A binder at this site on the bacterial protein VacJ faces a mixed surface, where acidic side chains lie among aromatic and other nonpolar ones. Covering the nonpolar parts also takes water away from nearby polar groups, which then need new partners.

Target sequence: MKTINRTAITIIPKQPYTDWADSFNDVKVYYKEAVTTILIPDKYDEFNCEKFIKKTYKQIFEKELESWMADPDVWPKKRDYQMFKKWFDVLCSDMTWDYGDGDIEHDEE

Starting nanobody: QVQLVESGGGLVQAGGSLRLSCAASGFNFRDISMAWYRQAPGKEREWVAAISSRFGVPKYADSVKGRFTISRDNAKNTVYLQMNSLKPEDTAVYYCYVLYDGRYWGQGTQVTVSA

Modelled complex:
């Protein structure tokens, strides 16, 4: 196992997000497992990661919305930082370990 | 580069069935939601169905609910649309759609349902 030059953060859905996602479903969804881990530059730590979030929340918000509905026409229109904080909690990790074999690879290249 | 290639369209009588396929490449298929849209002549493009990246949850427009089934095969990077009980009003060009680093559409496949 090795350390990496990234900080892991977790985006945790809150009631407004799950209510929006449920508006498109006829089937009950269990949101306990609907969390997203994001790797951010390791210059951010558990004490200042909000700086990264405030800078990038629009992209994070859009990715979470896309994970349920790819059509932006059905997304909430305003999507400001105040709404982001109402829709999600952010948990910033103080340690991240890579327990994988070999190097981390990116699939889209 | 993102590519979406639809197939499976054709001419079918009302009450019949067709299965559309969309082969996708150039992005992390498993991590991205996919959708089908359609456009009839002289009308705006409309959403038909989507399948979420999160848990593969299918979603449908009211007009097709109970007749159409969307599914994905992550091993083949392919999204399907099984269309049953087809009606003349389902006649349209059907498009596969993804939102990745931009909006991407396939070339479309024509579905024609005769009375």
């Amino acid at each position: 196992m090795k350390t990496i030059n990234r900080t892991a953060i977790t985006i945790i859905p809150k009631q407004p997000y799950t209510d929006w996602a449920d508006s498109f479903n006829d089937v009950k969804v269990y949101y306990k497992e609907a969390v997203t881990t994001i790797l951010i530059p390791d210059k951010y730590d558990e004490f200042n990661c909000e700086k990264f979030i405030k800078k990038t929340y629009k992209q994070i918000f859009e990715k979470e919305l896309e994970s349920w509905m790819a059509d932006p026409d059905v997304w909430p229109k305003k999507r400001d930082y105040q709404m982001f904080k109402k829709w999600f909690d952010v948990l910033c990790s103080d340690m991240t370990w890579d327990y994988g074999d070999g190097d981390i690879e990116h699939d889209e290249e | 580069q993102v590519q979406l290639v639809e197939s499976g369209g054709g001419l079918v009588q009302a009450g019949g069935s067709l299965r559309l396929s969309c082969a996708a490449s150039g992005f992390n298929f498993r991590d991205i939601s996919m959708a089908w849209y359609r456009q009839a002549p002289g009308k705006e493009r409309e959403w038909v169905a989507a399948i979420s990246s999160r848990f593969g949850v299918p979603k449908y427009a009211d007009s097709v609910k109970g007749r159409f089934t969307i599914s994905r095969d992550n091993a083949k990077n392919t999204v399907y649309l099984q269309m049953n009980s087809l009606k003349p009003e389902d006649t349209a060009v059907y498009y596969c759609y993804v939102l990745y680093d931009g909006r991407y559409w396939g070339q479309g496949t024509q579905v024609t349902v005769s009375a």

Numbering runs sequentially along each chain rather than by an antibody scheme. All structures and effects described here were computed, and remain unverified by experiment.

## Round 1

The first variant was S53→D + K59→S + R103→H. Binder S53 had hydrogen-bonded to the backbone of target S67, K59 had packed on target F24 and M69, and R103 on target P72. The predicted outcome for engagement was a loss. No reliable pose emerged, but removing positive charge and adding negative charge plausibly suited this acidic site poorly.

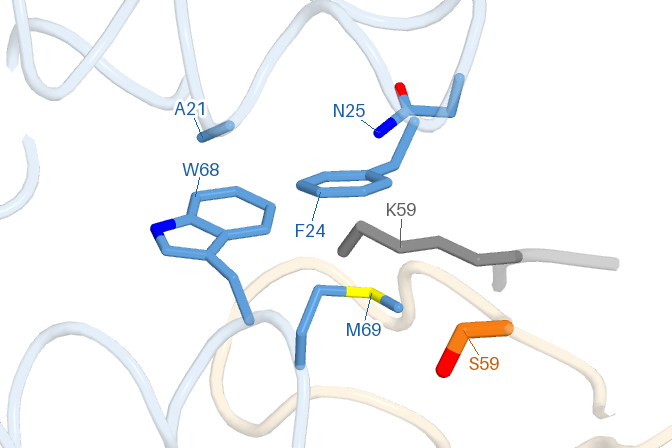
K59→S near target F24 and M69, with the old side chain gray, the new one orange and target residues blue. The close-ups each come from a single predicted structure, whose polar contacts are dashed; the description keeps to bonds found in a majority of the models.

## Round 2

Next came A50→Y + R54→K + L99→M. Binder A50 had touched target M69, and L99 target E66, P72 and W75. In CDR2, R54 had salt-bridged target E64, hydrogen-bonded to A34, T36 and S67, and packed on W68. The variant was predicted to bind far more loosely, and its placement was uncertain. Lysine keeps the charge but lacks arginine's fan of hydrogen-bond donors, one possible cause.

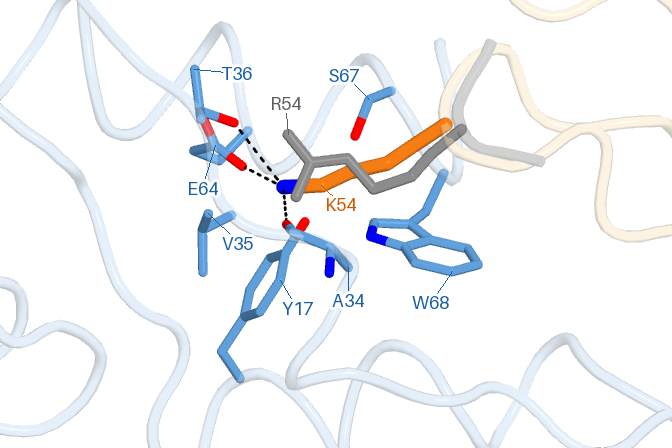
R54→K beside target A34, T36 and E64.

## Round 3

In I32→P + S53→D + Y97→G, binder I32 had grazed target K63 and E66, S53 had bonded to target S67, and Y97 had rested on target A70. Computed binding was much weaker than for the starting design. No dependable complex was obtained, though proline restricts a backbone and glycine gives up all side-chain packing.

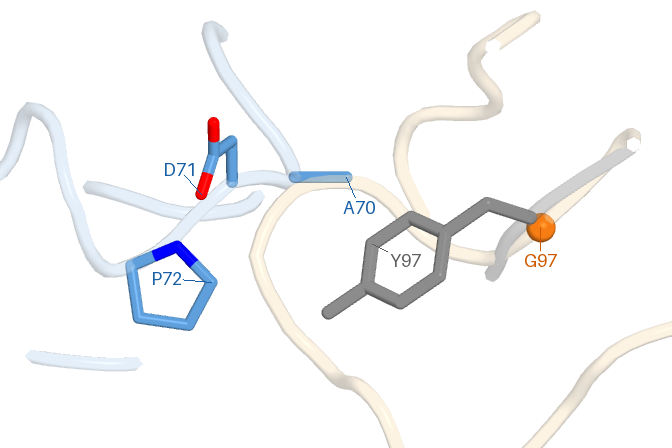
Y97→G near target A70, overlaid on the earlier pose.

## Round 4

S53→I + F55→Y + L99→P altered the binder's partner for target S67, the ring lying on target V29, E33, A34 and W68, and the leucine against target P72 and W75. Predicted binding was severely impaired. The pose was unresolved; losing the serine hydroxyl or straining CDR3 with proline could each have contributed.

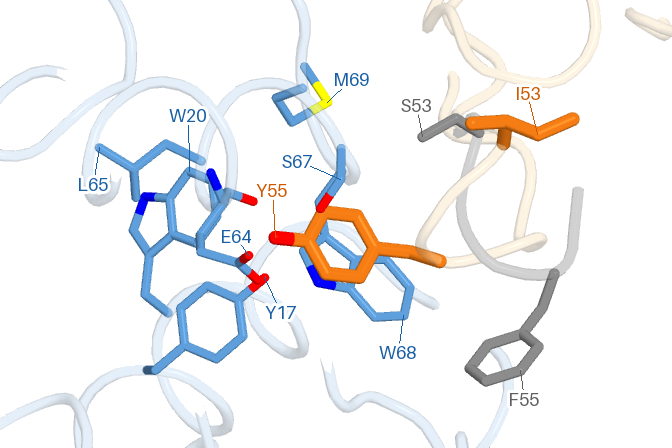
F55→Y and S53→I near target S67 and W68, laid onto the earlier pose.

## Round 5

F55→W + Y97→F + Y100→L changed three binder aromatics: F55 by target V29 and W68, Y97 on target A70, and Y100, which had no lasting contact. The modelled outcome was a large loss. With no trustworthy geometry, contacts could not explain it.

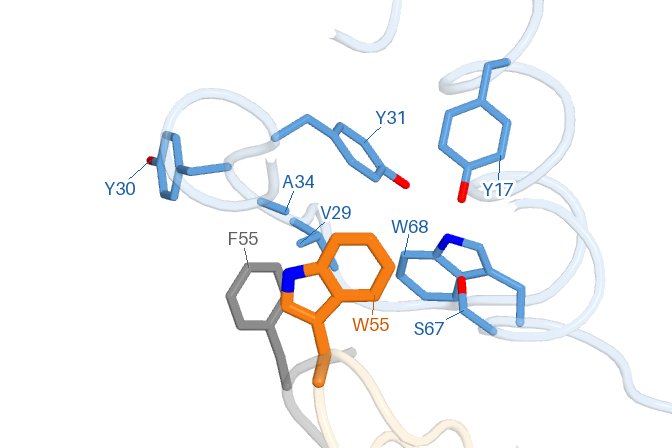
F55→W among target V29, A34 and W68.

## Round 6

D31→E + R54→N + F55→W involved binder D31, whose backbone had bonded to target K63, along with the arginine at target E64 and the ring on target W68. The binder was expected to hold more loosely. It could not be placed with confidence, but neutral asparagine cannot reproduce a salt bridge.

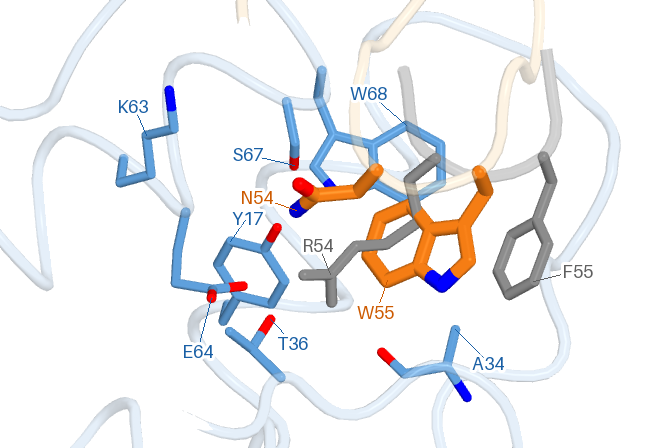
R54→N and F55→W near target E64 and W68.

## Round 7

K59→N + Y97→T replaced the binder residues packed on target F24 and M69, and on target A70, respectively. Predicted binding was weaker than for the best design so far. Although the binding mode was unclear, shorter polar side chains probably covered these nonpolar groups less well.

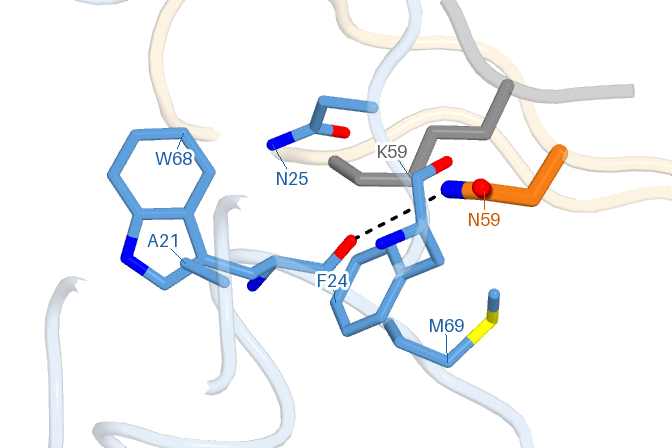
K59→N beside target F24 and M69.

## Round 8

K59→Q + L99→R changed the same binder lysine and the leucine on target E66, P72 and W75. Modelled binding was impaired, without a settled pose. A charged group may have been unwelcome against the target's proline and tryptophan rings.

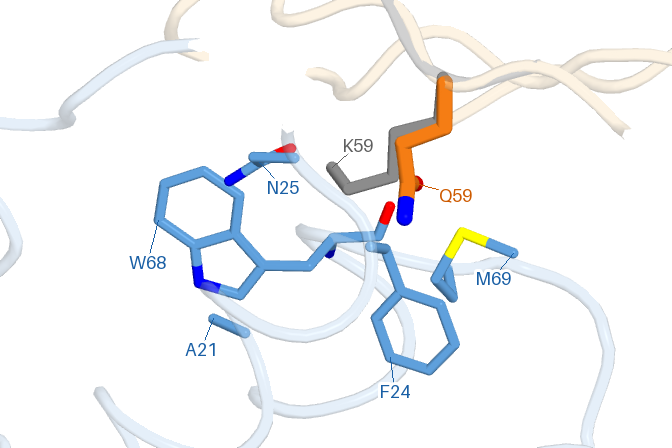
K59→Q near target F24 and M69, superimposed on the earlier pose.

## Round 9

In I32→N + S33→T + D101→G, binder I32 had only brushed the target, S33 had packed on target E66 and bonded to the E66 and S67 backbone, and D101 had made no steady contact. The predicted outcome was an improvement, and all three mutations were carried forward.

Binder N32 now hydrogen-bonded to target K63, while T33 kept serine's bonds and added packing on target A70. G101 remained out of contact. Elsewhere, binder V57 reached target V29, L99 reached A70, and R103 salt-bridged D73. Threonine's extra methyl, the new amide and the removal of a negative charge may all have helped.

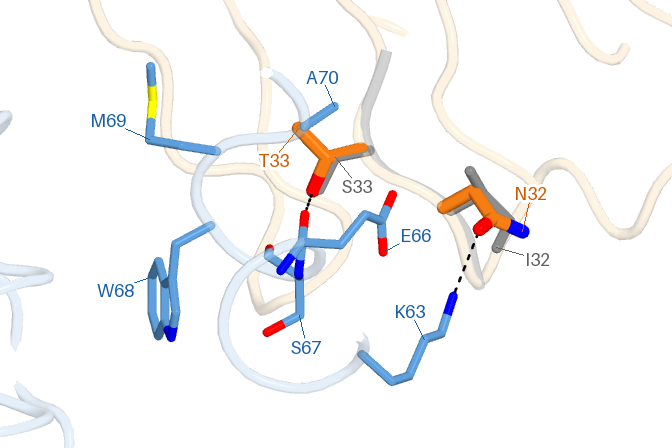
S33→T and I32→N beside target K63, E66 and A70.

## Round 10

D31→K + N32→S + R54→K altered both binder residues bonded to target K63, and the arginine bridging to target E64. The variant was predicted to bind far more loosely and had no credible pose. Lysine at binder position 54 had now appeared in two large losses, though never alone.

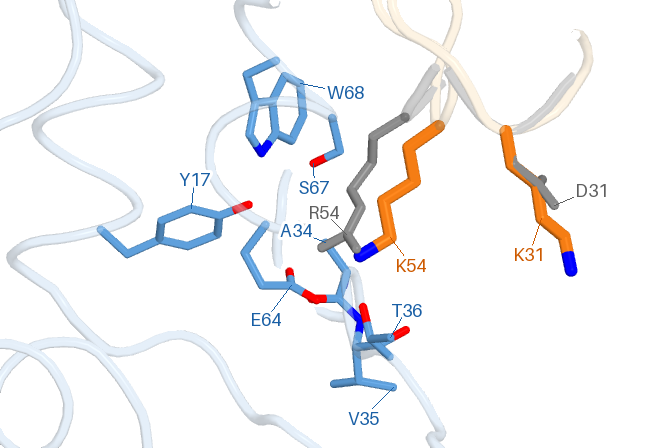
R54→K and D31→K laid onto the earlier pose, with target T36 and E64 drawn.

## Round 11

In N28→S + D31→S + K59→L, binder N28 had hydrogen-bonded to target D107 and the D31 backbone to target K63. K59 had packed on target F24, W68 and M69 and bonded to N25. Computed binding was stronger, making this the best design so far.

Binder S28 only skimmed target D107, S31 kept the backbone bond, and L59 packed on target F24, N25 and M69. Leucine plausibly supplied the nonpolar cover that serine, asparagine and glutamine had lacked, though shedding another acid could also have mattered.

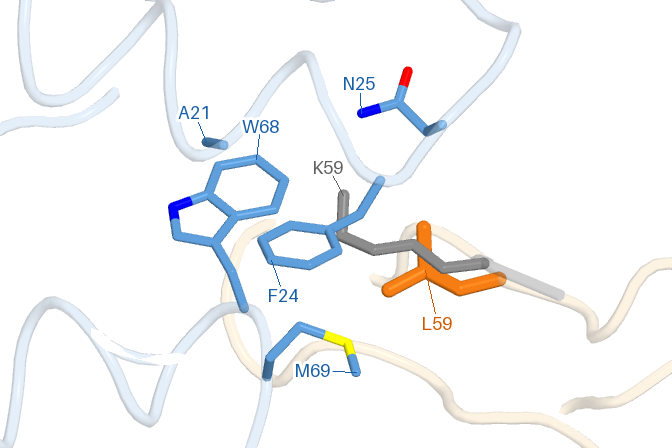
K59→L against target F24, N25 and M69.

## Round 12

S28→H + R103→N changed binder S28, at the fringe of target D107, and R103, by then salt-bridged to target D71 and D73. Predicted binding was badly impaired. Binder H28 bonded to and packed on target D107, but R30 lost its salt bridge there and N103 made no stable contact. The lost ion pairs probably outweighed the new hydrogen bond.

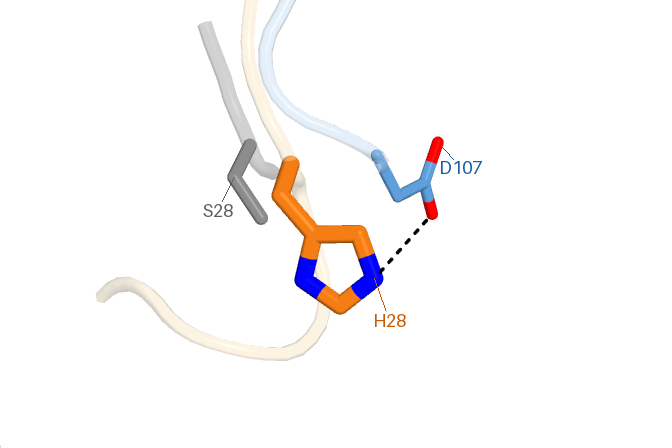
S28→H beside target D107.

## Round 13

In G56→N + L59→M, binder G56 had lacked a steady contact and L59 had lain on target F24, N25 and M69. The modelled outcome was an improvement, and both mutations were kept. Binder N56 stayed clear, M59 packed on target F24 and M69, and V57 took over the contact with target N25. Flexible methionine may have fitted better, but the contacts did not clearly explain the gain.

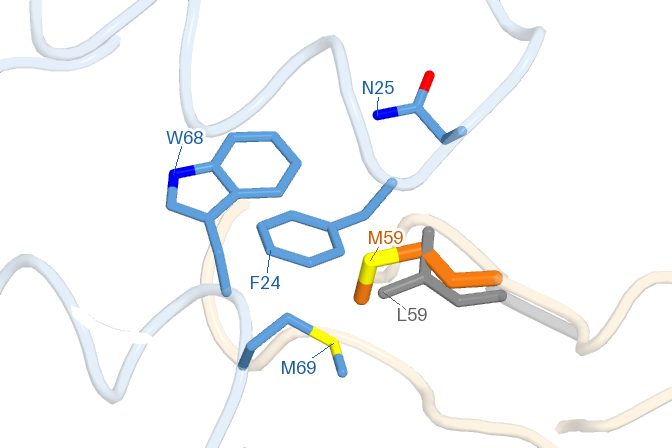
L59→M next to target F24 and M69.

## Round 14

G26→N + M59→F + Y97→K changed binder G26, which had grazed target E109, M59 on target F24 and M69, and Y97, which had both packed on target A70 and bonded to its backbone. The binder was expected to hold much more loosely. Its position was uncertain, but lysine may have been a poor substitute for tyrosine's ring and hydroxyl.

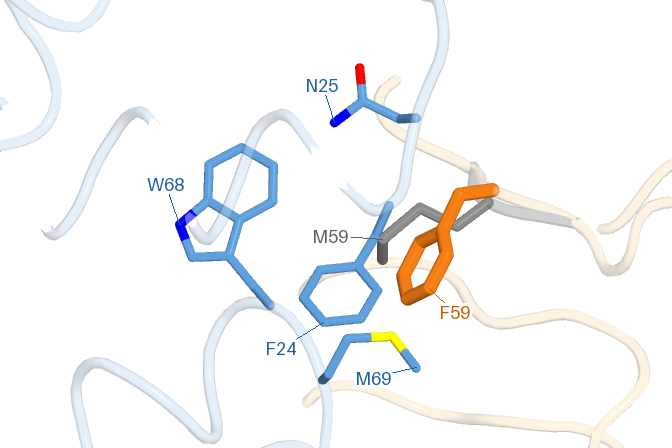
M59→F near target F24 and M69, overlaid on the earlier pose.

## Round 15

In F27→W + R54→L, binder F27 had lightly touched target E109, while R54 had bonded to target A34, T36 and E64. Predicted binding was far weaker than for the best design so far, and no convincing pose was found. Leucine presumably left those polar groups without a partner.

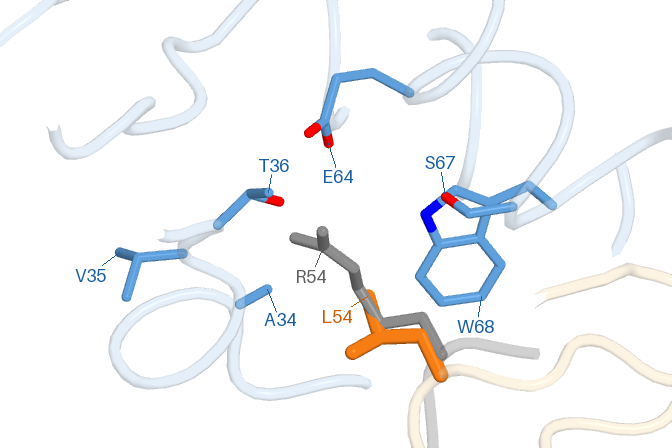
R54→L by target A34, T36 and E64, placed on the earlier pose.

## Round 16

S52→Q + V57→Y + M59→F enlarged three binder residues: S52 on target W68, V57 on target N25 and W68, and M59 on target F24 and M69. Computed binding was strongly impaired. All three new side chains packed on target W68, but binder S53 lost its backbone bond to target S67. The added bulk probably displaced CDR2.

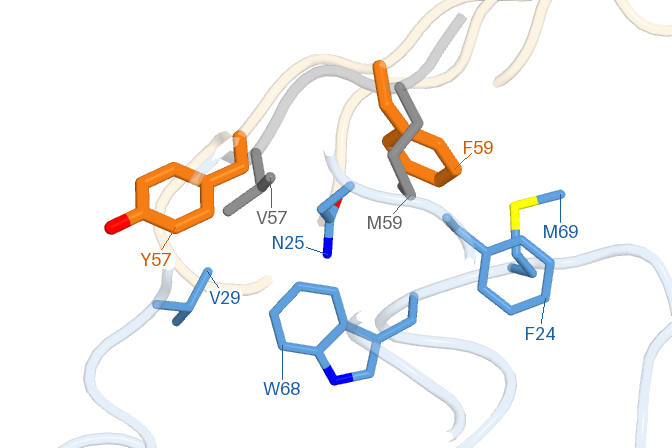
M59→F and V57→Y around target F24, V29 and W68.

## What the predictions favor

The overall best was the round 13 design, carrying N28→S + D31→S + I32→N + S33→T + G56→N + K59→M + D101→G. It was predicted to bind far better than the start, with moderate confidence in its interface.

Final sequence: QVQLVESGGGLVQAGGSLRLSCAASGFSFRSNTMAWYRQAPGKEREWVAAISSRFNVPMYADSVKGRFTISRDNAKNTVYLQMNSLKPEDTAVYYCYVLYGGRYWGQGTQVTVSA

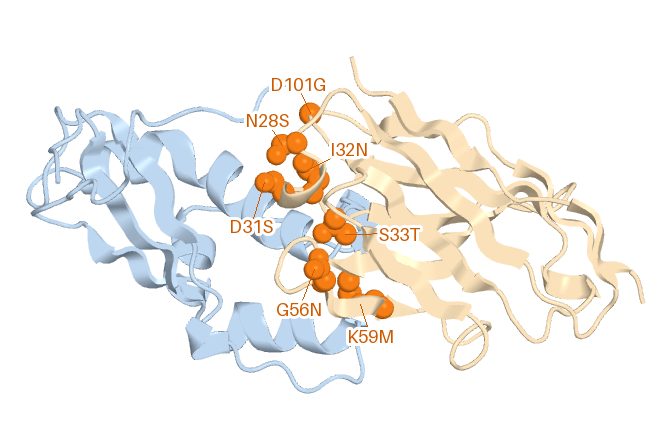
The final complex, with the target pale blue, the binder pale orange and side chains that differ from the start as orange spheres.

Because mutations always came in groups, each preference was an inference. The predictions favored binder arginines facing target acids: R54 at E64, R103 at D71 and D73, and R30 at D107. Along the target's K63 to S67 stretch, they favored small polar binder residues, namely S31, N32, T33 and S53, with backbone hydrogen bonds intact.

Nonpolar cover came from binder M59 on target F24 and M69, F55 on V29 and A34, V57 on W68, Y97 on A70, and L99 on P72 and W75. The models argued against replacing binder R54 or R103, putting polar residues or phenylalanine at position 59, introducing acids or prolines at the interface, and crowding target W68 with larger side chains.